# Side-chain substitutions in an antibody against the RecR Toprim domain

A tyrosine projected from a helix in the Toprim domain of recombination protein RecR from Flavobacterium johnsoniae. With a nearby phenylalanine, a loop and a strand edge, it made up much of the site engaged by an antibody Fv. All structures and binding effects described here were computed, not measured.

Target sequence: QTICVVEDIRDVMAIENTGQYKGIYHVLGGKISPIEGVGPSQLNISSLVEKVKSGKVVEIIFALSSTMEGDTTNFYIYKQIAESEIIISTIARGIS

Starting antibody: VH: EVQLVQSGAEVKKPGSSVKVSCKASGYTFTNYAMSWVRQAPGQGLEWMGVFSPKSGTTNYAQKFQGRVTITADESTSTAYMELSSLRSEDTAVYYCARRLRGSYFVLAYWGQGTLVTVSS VL: NFMLTQPHSVSESPGKTVTISCTRSSGNIGIGYVQWYQQRPGSAPTTVIYEDSKRPSGVPDRFSGSIDSSSNSASLTISGLKTEDEADYYCQSFDIRGSARVFGGGTKLTVL

Modelled complex:
């Protein structure tokens, strides 16, 4: 199973409109933001990690914004799933 | 034990192509992407790109975009790096490398390197 | 889209301590971790530090790594320097946005 990880539902709509991705999505509901007081527990990260650890996911594609908060969120998820034998890739994006 | 064994040294003329192989053993080949790194004589390490065997996706360093092709043959657990339109400055040792289980960030396993010499 | 800058060479006497710097040109050194590789002549690189400060099994504890946010840099410190430590050392960071790897230019350590 391949899962595309996005920040919110608008990202799903944007990627669907390209017609280039046919898999399923995992919507985080935001991004880690110390300034706004948003930590990992307030986002749908633990459910993503559980999906990966269940062994049904073979690849994750990150489609997060190219911002400091997006980088922080991305880095956090990389660390949470590093023990899993799955492939991680990234869609090149300029979306904020 | 993870092992990456590369093909032997090659001598090539300018304008030609080279294809270096990297045979992997000791792990499930399709569970890890394979990176390629080169090192010109007396120079530093330079990341060339990576291939994901499960998705077939690639990510190439901008410097090599259009000249490098990284592929794999799952049935033989072998990764390949092909570099086209060779020039003398492509003379280098070429390495395959794989990440550590438990860290996406470090290249923990390296092949022995393949010297490619481009001379006229 | 960043560079990692290292000194070209450093030297120090056996038994002393040496520090090799790795400065990131843009973005935050704390994002993407820093790895350090040792490369002896004719050999493939081997890992001496990963994820900023972790040592793989078999790497002596006289090797240590650290991060300094104020200078946007990482450091490899080798105490109790031995002649066998004479090698090239490369820092490397992971570019999170591009799922790509960036190497520093390398530092030749001479043990005199």
């Amino acid at each position: 199973q391949t899962i595309c990880v996005v920040e919110d539902i608008r990202d799903v709509m944007a990627i669907e409109n390209t017609g280039q991705y046919k898999g399923i999505y995992h919507v985080l509901g935001g991004k880690i933001s110390p300034i706004e007081g948003v930590g990992p527990s307030q986002l749908n990260i633990s459910s993503l990690v559980e999906k990966v650890k269940s062994g049904k996911v073979v690849e994750i594609i990150f489609a997060l914004s190219s911002t400091m908060e997006g980088d922080t969120t991305n880095f956090y998820i990389y660390k949470q799933i590093a023990e899993s034998e799955i492939i991680i890739s990234t869609i090149a994006r300029g979306i904020s | 034990e993870v092992q990456l064994v590369q093909s032997g040294a090659e001598v090539k003329k300018p304008g030609s192509s080279v294809k270096v192989s990297c045979k992997a053993s000791g792990y499930t080949f399709t569970n890890y992407a394979m990176s390629w790194v080169r090192q010109a004589p007396g120079q530093g390490l330079e990341w060339m790109g990576v291939f994901s065997p499960k998705s077939g996706t690639t990510n190439y360093a901008q410097k090599f975009q259009g000249r490098v092709t990284i592929t794999a043959d799952e049935s033989t657990s072998t990764a390949y790096m092909e570099l086209s339109s060779l020039r003398s400055e492509d003379t280098a040792v070429y390495y395959c490398a794989r990440r550590l289980r438990g860290s996406y960030f470090v290249l923990a396993y390296w092949g022995q390197g393949t010297l490619v010499t481009v001379s006229s | 889209n960043f560079m990692l800058t290292q000194p070209h060479s450093v030297s120090e006497s056996p038994g002393k301590t040496v520090t090799i710097s790795c400065t990131r040109s843009s973005g935050n050194i704390g994002i993407g971790y820093v790895q350090w590789y040792q490369q002896r002549p004719g050999s493939a690189p081997t890992t001496v530090i990963y994820e900023d400060s972790k040592r793989p099994s078999g790497v002596p504890d006289r090797f240590s790594g650290s991060i300094d946010s104020s200078s946007n840099s990482a450091s490899l410190t080798i105490s109790g320097l031995k002649t066998e430590d004479e090698a090239d050392y490369y820092c490397q960071s992971f570019d999170i946005r591009g799922s790509a790897r960036v190497f520093g230019g390398g530092t030749k350590l001479t043990v005199l």

Residues marked VH or VL belong to the antibody and all others to the target. Numbering is sequential along each chain, not by an antibody scheme. Each step was compared with the current lead, initially the starting antibody.

Step 1. VL Gly32Ile replaced a CDR-L1 glycine that only grazed Phe75. With isoleucine introduced, predicted affinity fell sharply, and the substitution was dropped. No reliable complex could be modelled, perhaps because a branched side chain had no room there or the loop needed glycine's flexible backbone.

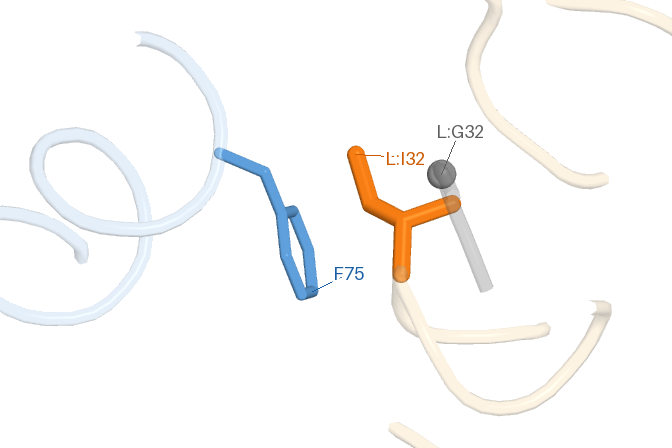
VL Gly32Ile beside Phe75, with the old residue in gray, the new in orange and the target in blue. These views use one predicted model apiece and draw its polar contacts as dashes; only those that persist from model to model count as bonds in the text.

Step 2. VH Tyr104Leu changed a CDR-H3 tyrosine that lay against Tyr78, Ile81, Ala82 and Ile88 and hydrogen-bonded to the Ile86 backbone. This variant was predicted to bind more weakly than the current lead and was set aside. Leucine kept the aliphatic contacts but lost Tyr78 and the hydrogen bond, suggesting that greasy bulk only partly replaced the ring and hydroxyl.

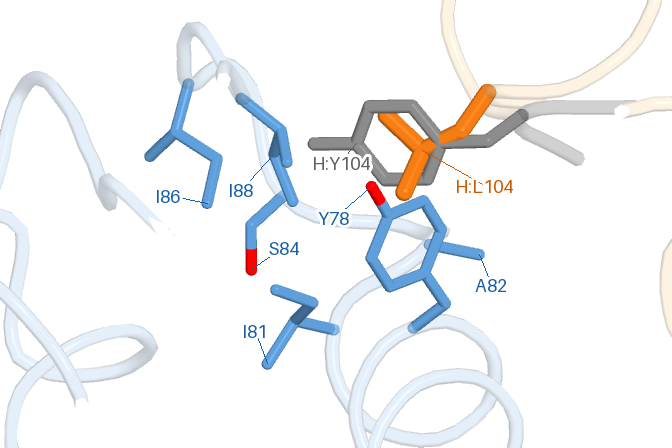
VH Tyr104Leu among Tyr78, Ile81, Ala82, Ile86 and Ile88.

Step 3. VH Arg99Thr + VH Phe105Glu altered two CDR-H3 residues: the arginine had hydrogen-bonded to the Ser84 backbone, and the phenylalanine had covered Phe75, Tyr78 and Lys79. The pair was predicted to strongly disfavor complex formation and was discarded. No dependable structure emerged. A carboxylate against aromatic rings and a threonine too short for the hydrogen bond were both plausible causes.

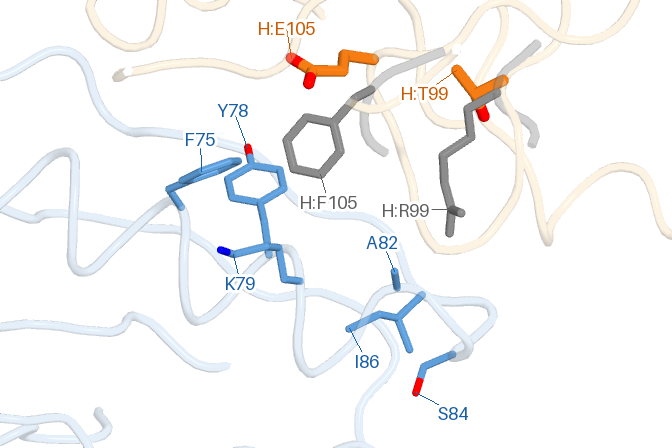
VH Arg99Thr + VH Phe105Glu, overlaid on the earlier pose near Phe75, Tyr78, Lys79 and Ser84.

Step 4. VH Ser52Met + VL Tyr33Ile replaced a CDR-H2 serine touching Ile87 and a CDR-L1 tyrosine resting on Phe75 and Lys79. Predicted affinity was severely compromised, so neither was kept. The antibody could not be placed with confidence. Methionine may have crowded the strand, or isoleucine may have covered the helix poorly; the effects could not be separated.

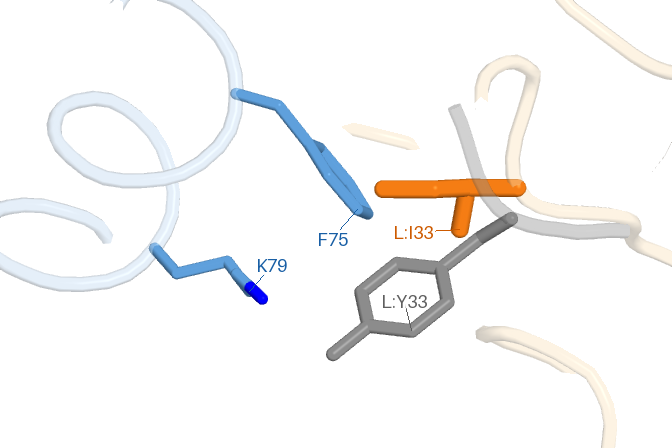
VL Tyr33Ile, overlaid on the earlier pose beside Phe75 and Lys79.

Step 5. VL Ile96Phe changed a CDR-L3 residue lying against the helix at Asn74, Phe75 and Tyr78. With phenylalanine introduced, predicted affinity rose, and this variant became the current lead. The ring met the same residues, probably filling the space beside the two target aromatics better. Elsewhere, VH Tyr104 gained packing against Ile86, and VL Ile31 reached Asp71.

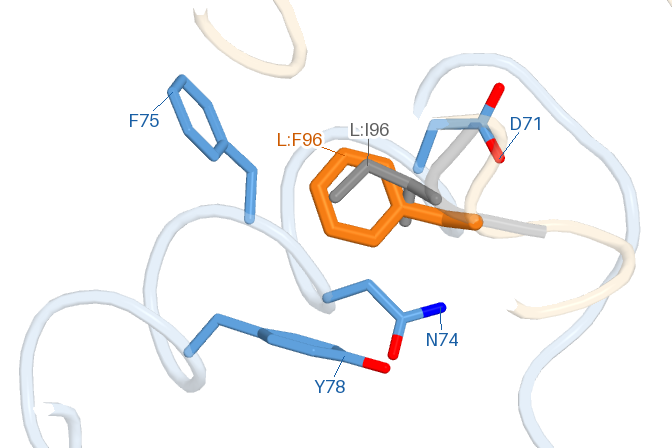
VL Ile96Phe against Asp71, Asn74, Phe75 and Tyr78.

Step 6. VL Phe96Asn exchanged that ring, on Asn74, Phe75 and Tyr78, for a small amide. Computed binding was weaker than for the current lead, so phenylalanine stayed. Asparagine hydrogen-bonded to Asp71 and Asn74 and still touched Phe75, but lost Tyr78. Polar groups must shed water to form such bonds, which probably left too little gain to offset the missing ring.

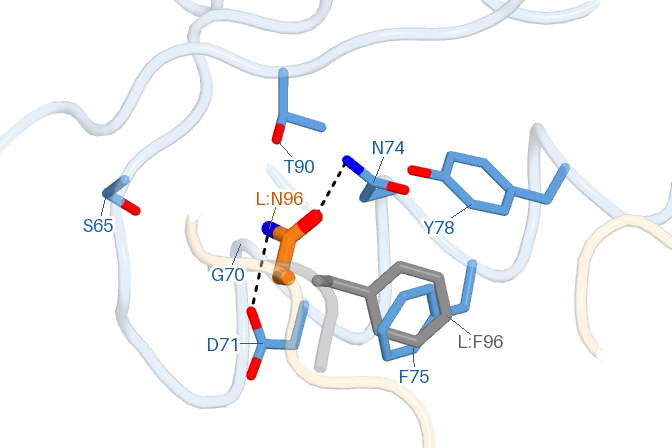
VL Phe96Asn with Asp71, Asn74, Phe75 and Tyr78.

Step 7. VH Tyr104Asp removed the tyrosine nestled among Tyr78, Ile81, Ala82, Ile86 and Ile88, by then hydrogen-bonded to the backbone of Ser84 and Ile86. Modelling indicated that this greatly disfavored complex formation, and it was not retained. No trustworthy pose was found. Short, charged aspartate presumably sacrificed even the hydrophobic packing that leucine had preserved.

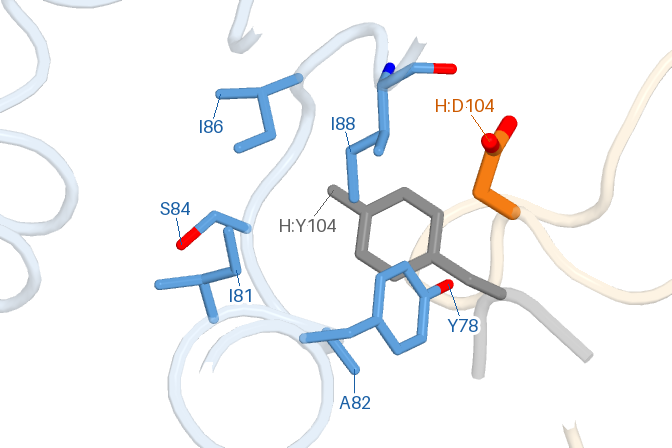
VH Tyr104Asp amid Tyr78, Ile81, Ala82, Ser84, Ile86 and Ile88.

Step 8. VL Phe96Val put a small branched side chain where the ring met Asn74, Phe75 and Tyr78. Expected affinity was compromised, and the current lead stood. Valine touched all three plus Asp71 and made a backbone hydrogen bond to Asn74. These contacts did not explain the loss, though valine may have buried less surface.

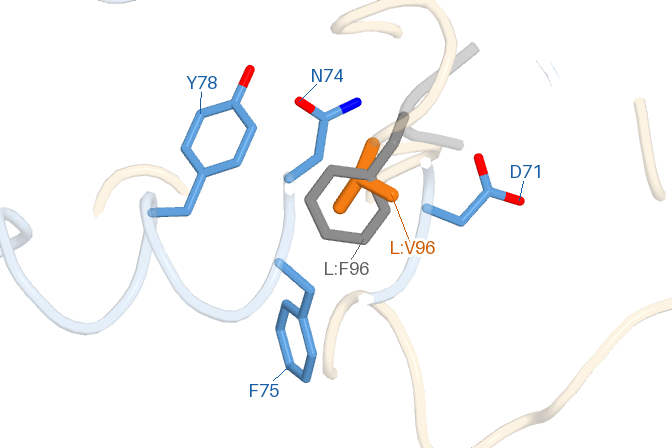
VL Phe96Val next to Asp71, Asn74, Phe75 and Tyr78.

Step 9. VH Thr57Val + VL Asn28Trp changed a CDR-H2 threonine that brushed Glu59 and Ser89 and a CDR-L1 asparagine that scarcely reached Met68. With both introduced, predicted affinity rose, and both joined the current lead. Valine settled against Glu59 and Ile87, while tryptophan remained marginal to Met68. VH Val50 reached Ile87 and VH Asn59 bonded to the Ile88 backbone, although VH Arg101 lost its salt bridge to Glu85. A better fit along the strand was plausible, but neither substitution was tested alone.

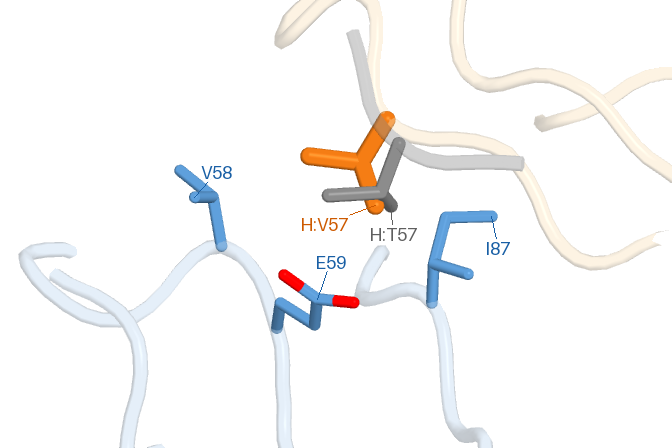
VH Thr57Val near Val58, Glu59 and Ile87, with the earlier antibody overlaid on the new pose.

Step 10. VH Gly102Asn added a side chain where CDR-H3 skimmed Ala82 and Glu83. This variant was predicted to bind about as strongly as the current lead and was not adopted. Asparagine leaned on Glu83, a loop contact that apparently added little.

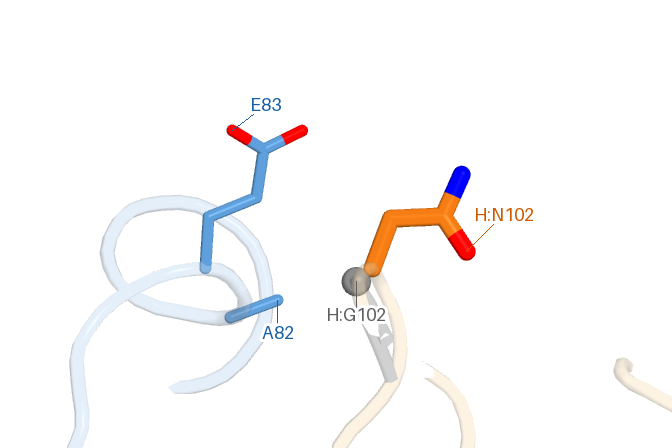
VH Gly102Asn beside Ala82 and Glu83.

Step 11. VL Phe94Ile replaced a CDR-L3 ring touching Tyr78. The substitution was predicted to favor complex formation and entered the current lead. Isoleucine kept the Tyr78 contact, while VL Phe96 reached Asp71 and VL Ile31 reached Met68; VL Ser99 lost its hydrogen bond to Tyr78. The smaller side chain may have let neighbouring residues settle against the helix.

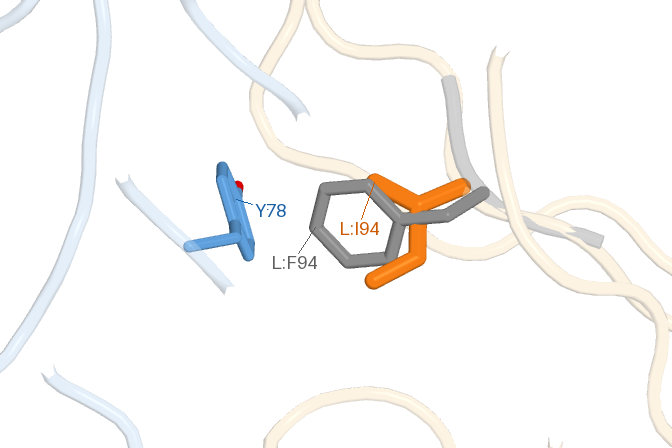
VL Phe94Ile against Tyr78.

Step 12. VL Phe96Ile restored the starting residue where the ring now spanned Asp71, Asn74, Phe75 and Tyr78. Computed affinity was heavily compromised, and phenylalanine remained. Isoleucine lost Asp71, and VH Tyr104 lost its Ile81 contact and Ser84 hydrogen bond. The gap was larger than in step 5, suggesting that the intervening substitutions had increased reliance on this ring.

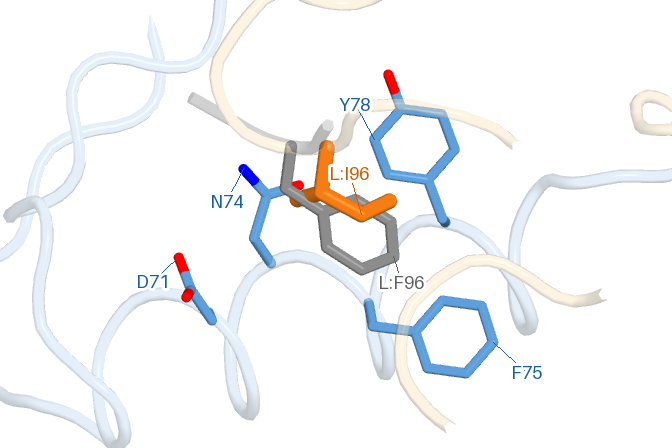
VL Phe96Ile facing Asp71, Asn74, Phe75 and Tyr78.

Step 13. VH Ser52Gly + VL Arg97Lys changed the serine on Ile87 and a CDR-L3 arginine that touched Thr67, hydrogen-bonded with Ser66 and Thr90, and formed a salt bridge with Asp71. With the pair introduced, predicted affinity fell, and both were dropped. Glycine hardly reached Ile87, and lysine kept only packing against Ser66. Positive charge alone evidently did not preserve arginine's contacts, though either substitution could have caused the decline.

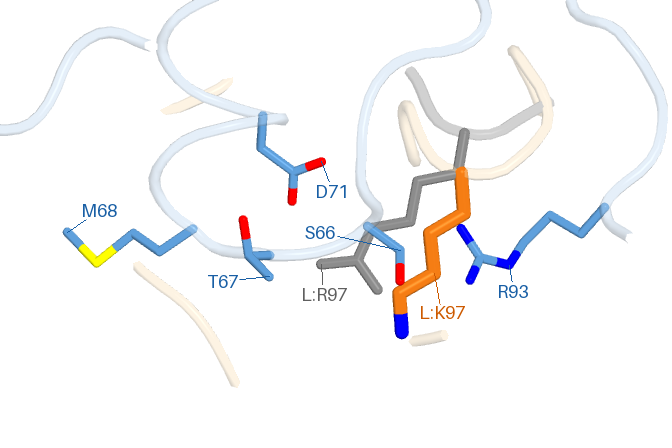
VL Arg97Lys near Ser66, Thr67 and Asp71.

Step 14. VL Gly32Phe placed a ring at the glycine bordering Phe75. This variant was predicted to bind far more weakly than the current lead and was rejected. As with isoleucine, no convincing complex resulted, again suggesting limited space or a backbone shape suited to glycine.

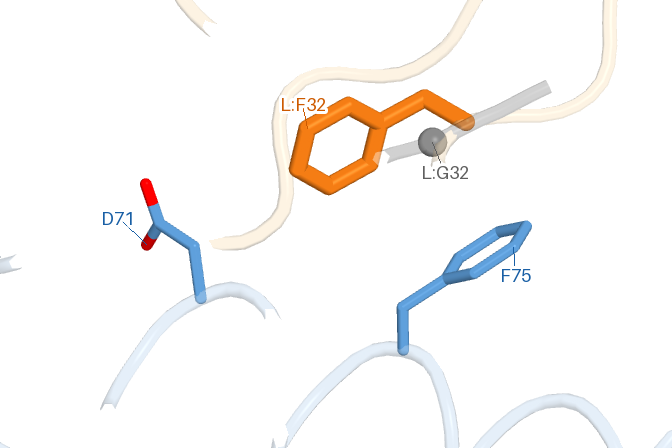
VL Gly32Phe beside Asp71 and Phe75.

Step 15. VL Ser99Tyr enlarged a CDR-L3 serine that touched Ile88 and Ser89 and hydrogen-bonded to the Ser89 backbone. The change was expected to strongly disfavor complex formation, so serine stayed. Tyrosine contacted Phe62, Tyr78, Ile88 and Thr90 and bonded to Asn74, but the Ser89 bond vanished, as did contacts from VH Ala33, VH Val50 and VH Asn59 to Glu85, Ile87 and Ile88. Its bulk may have levered VH away from the strand.

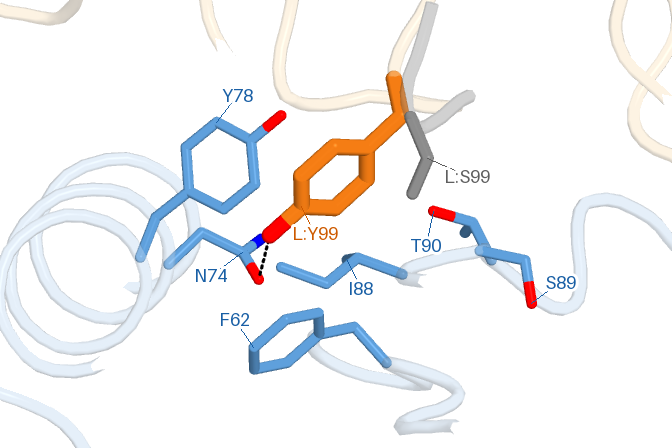
VL Ser99Tyr among Phe62, Asn74, Tyr78, Ile88, Ser89 and Thr90.

The best design carried VH Thr57Val + VL Asn28Trp + VL Phe94Ile + VL Ile96Phe and was predicted to bind far better than the start, with a confidently modelled interface.

Final antibody: VH: EVQLVQSGAEVKKPGSSVKVSCKASGYTFTNYAMSWVRQAPGQGLEWMGVFSPKSGVTNYAQKFQGRVTITADESTSTAYMELSSLRSEDTAVYYCARRLRGSYFVLAYWGQGTLVTVSS VL: NFMLTQPHSVSESPGKTVTISCTRSSGWIGIGYVQWYQQRPGSAPTTVIYEDSKRPSGVPDRFSGSIDSSSNSASLTISGLKTEDEADYYCQSIDFRGSARVFGGGTKLTVL

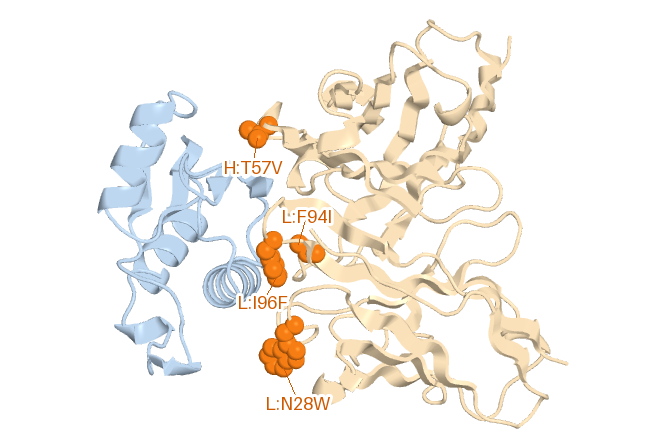
The whole final complex, with the target pale blue, the antibody pale orange and side chains differing from the start as orange spheres.

Overall, the predictions favored fitted hydrophobic cover for the helix around Phe75 and Tyr78. At VL 96, phenylalanine outranked isoleucine, valine and asparagine, whereas at VL 94 isoleucine outranked phenylalanine. VH 104 favored tyrosine, which combined packing with hydrogen bonds to the target backbone. Paired substitutions gave less specific support for VH Val57 with VL Trp28, and for keeping the aromatic VH Phe105 and VL Tyr33, the small VH Ser52, and VH Arg99 and VL Arg97 opposite Glu85 and Asp71.

The predictions disfavored bulk at VL Gly32 and VL Ser99, and an acidic side chain in the hydrophobic seat of VH Tyr104. Extra hydrogen bonds or local contacts did not compensate when aromatic cover or the hold on the strand edge was lost.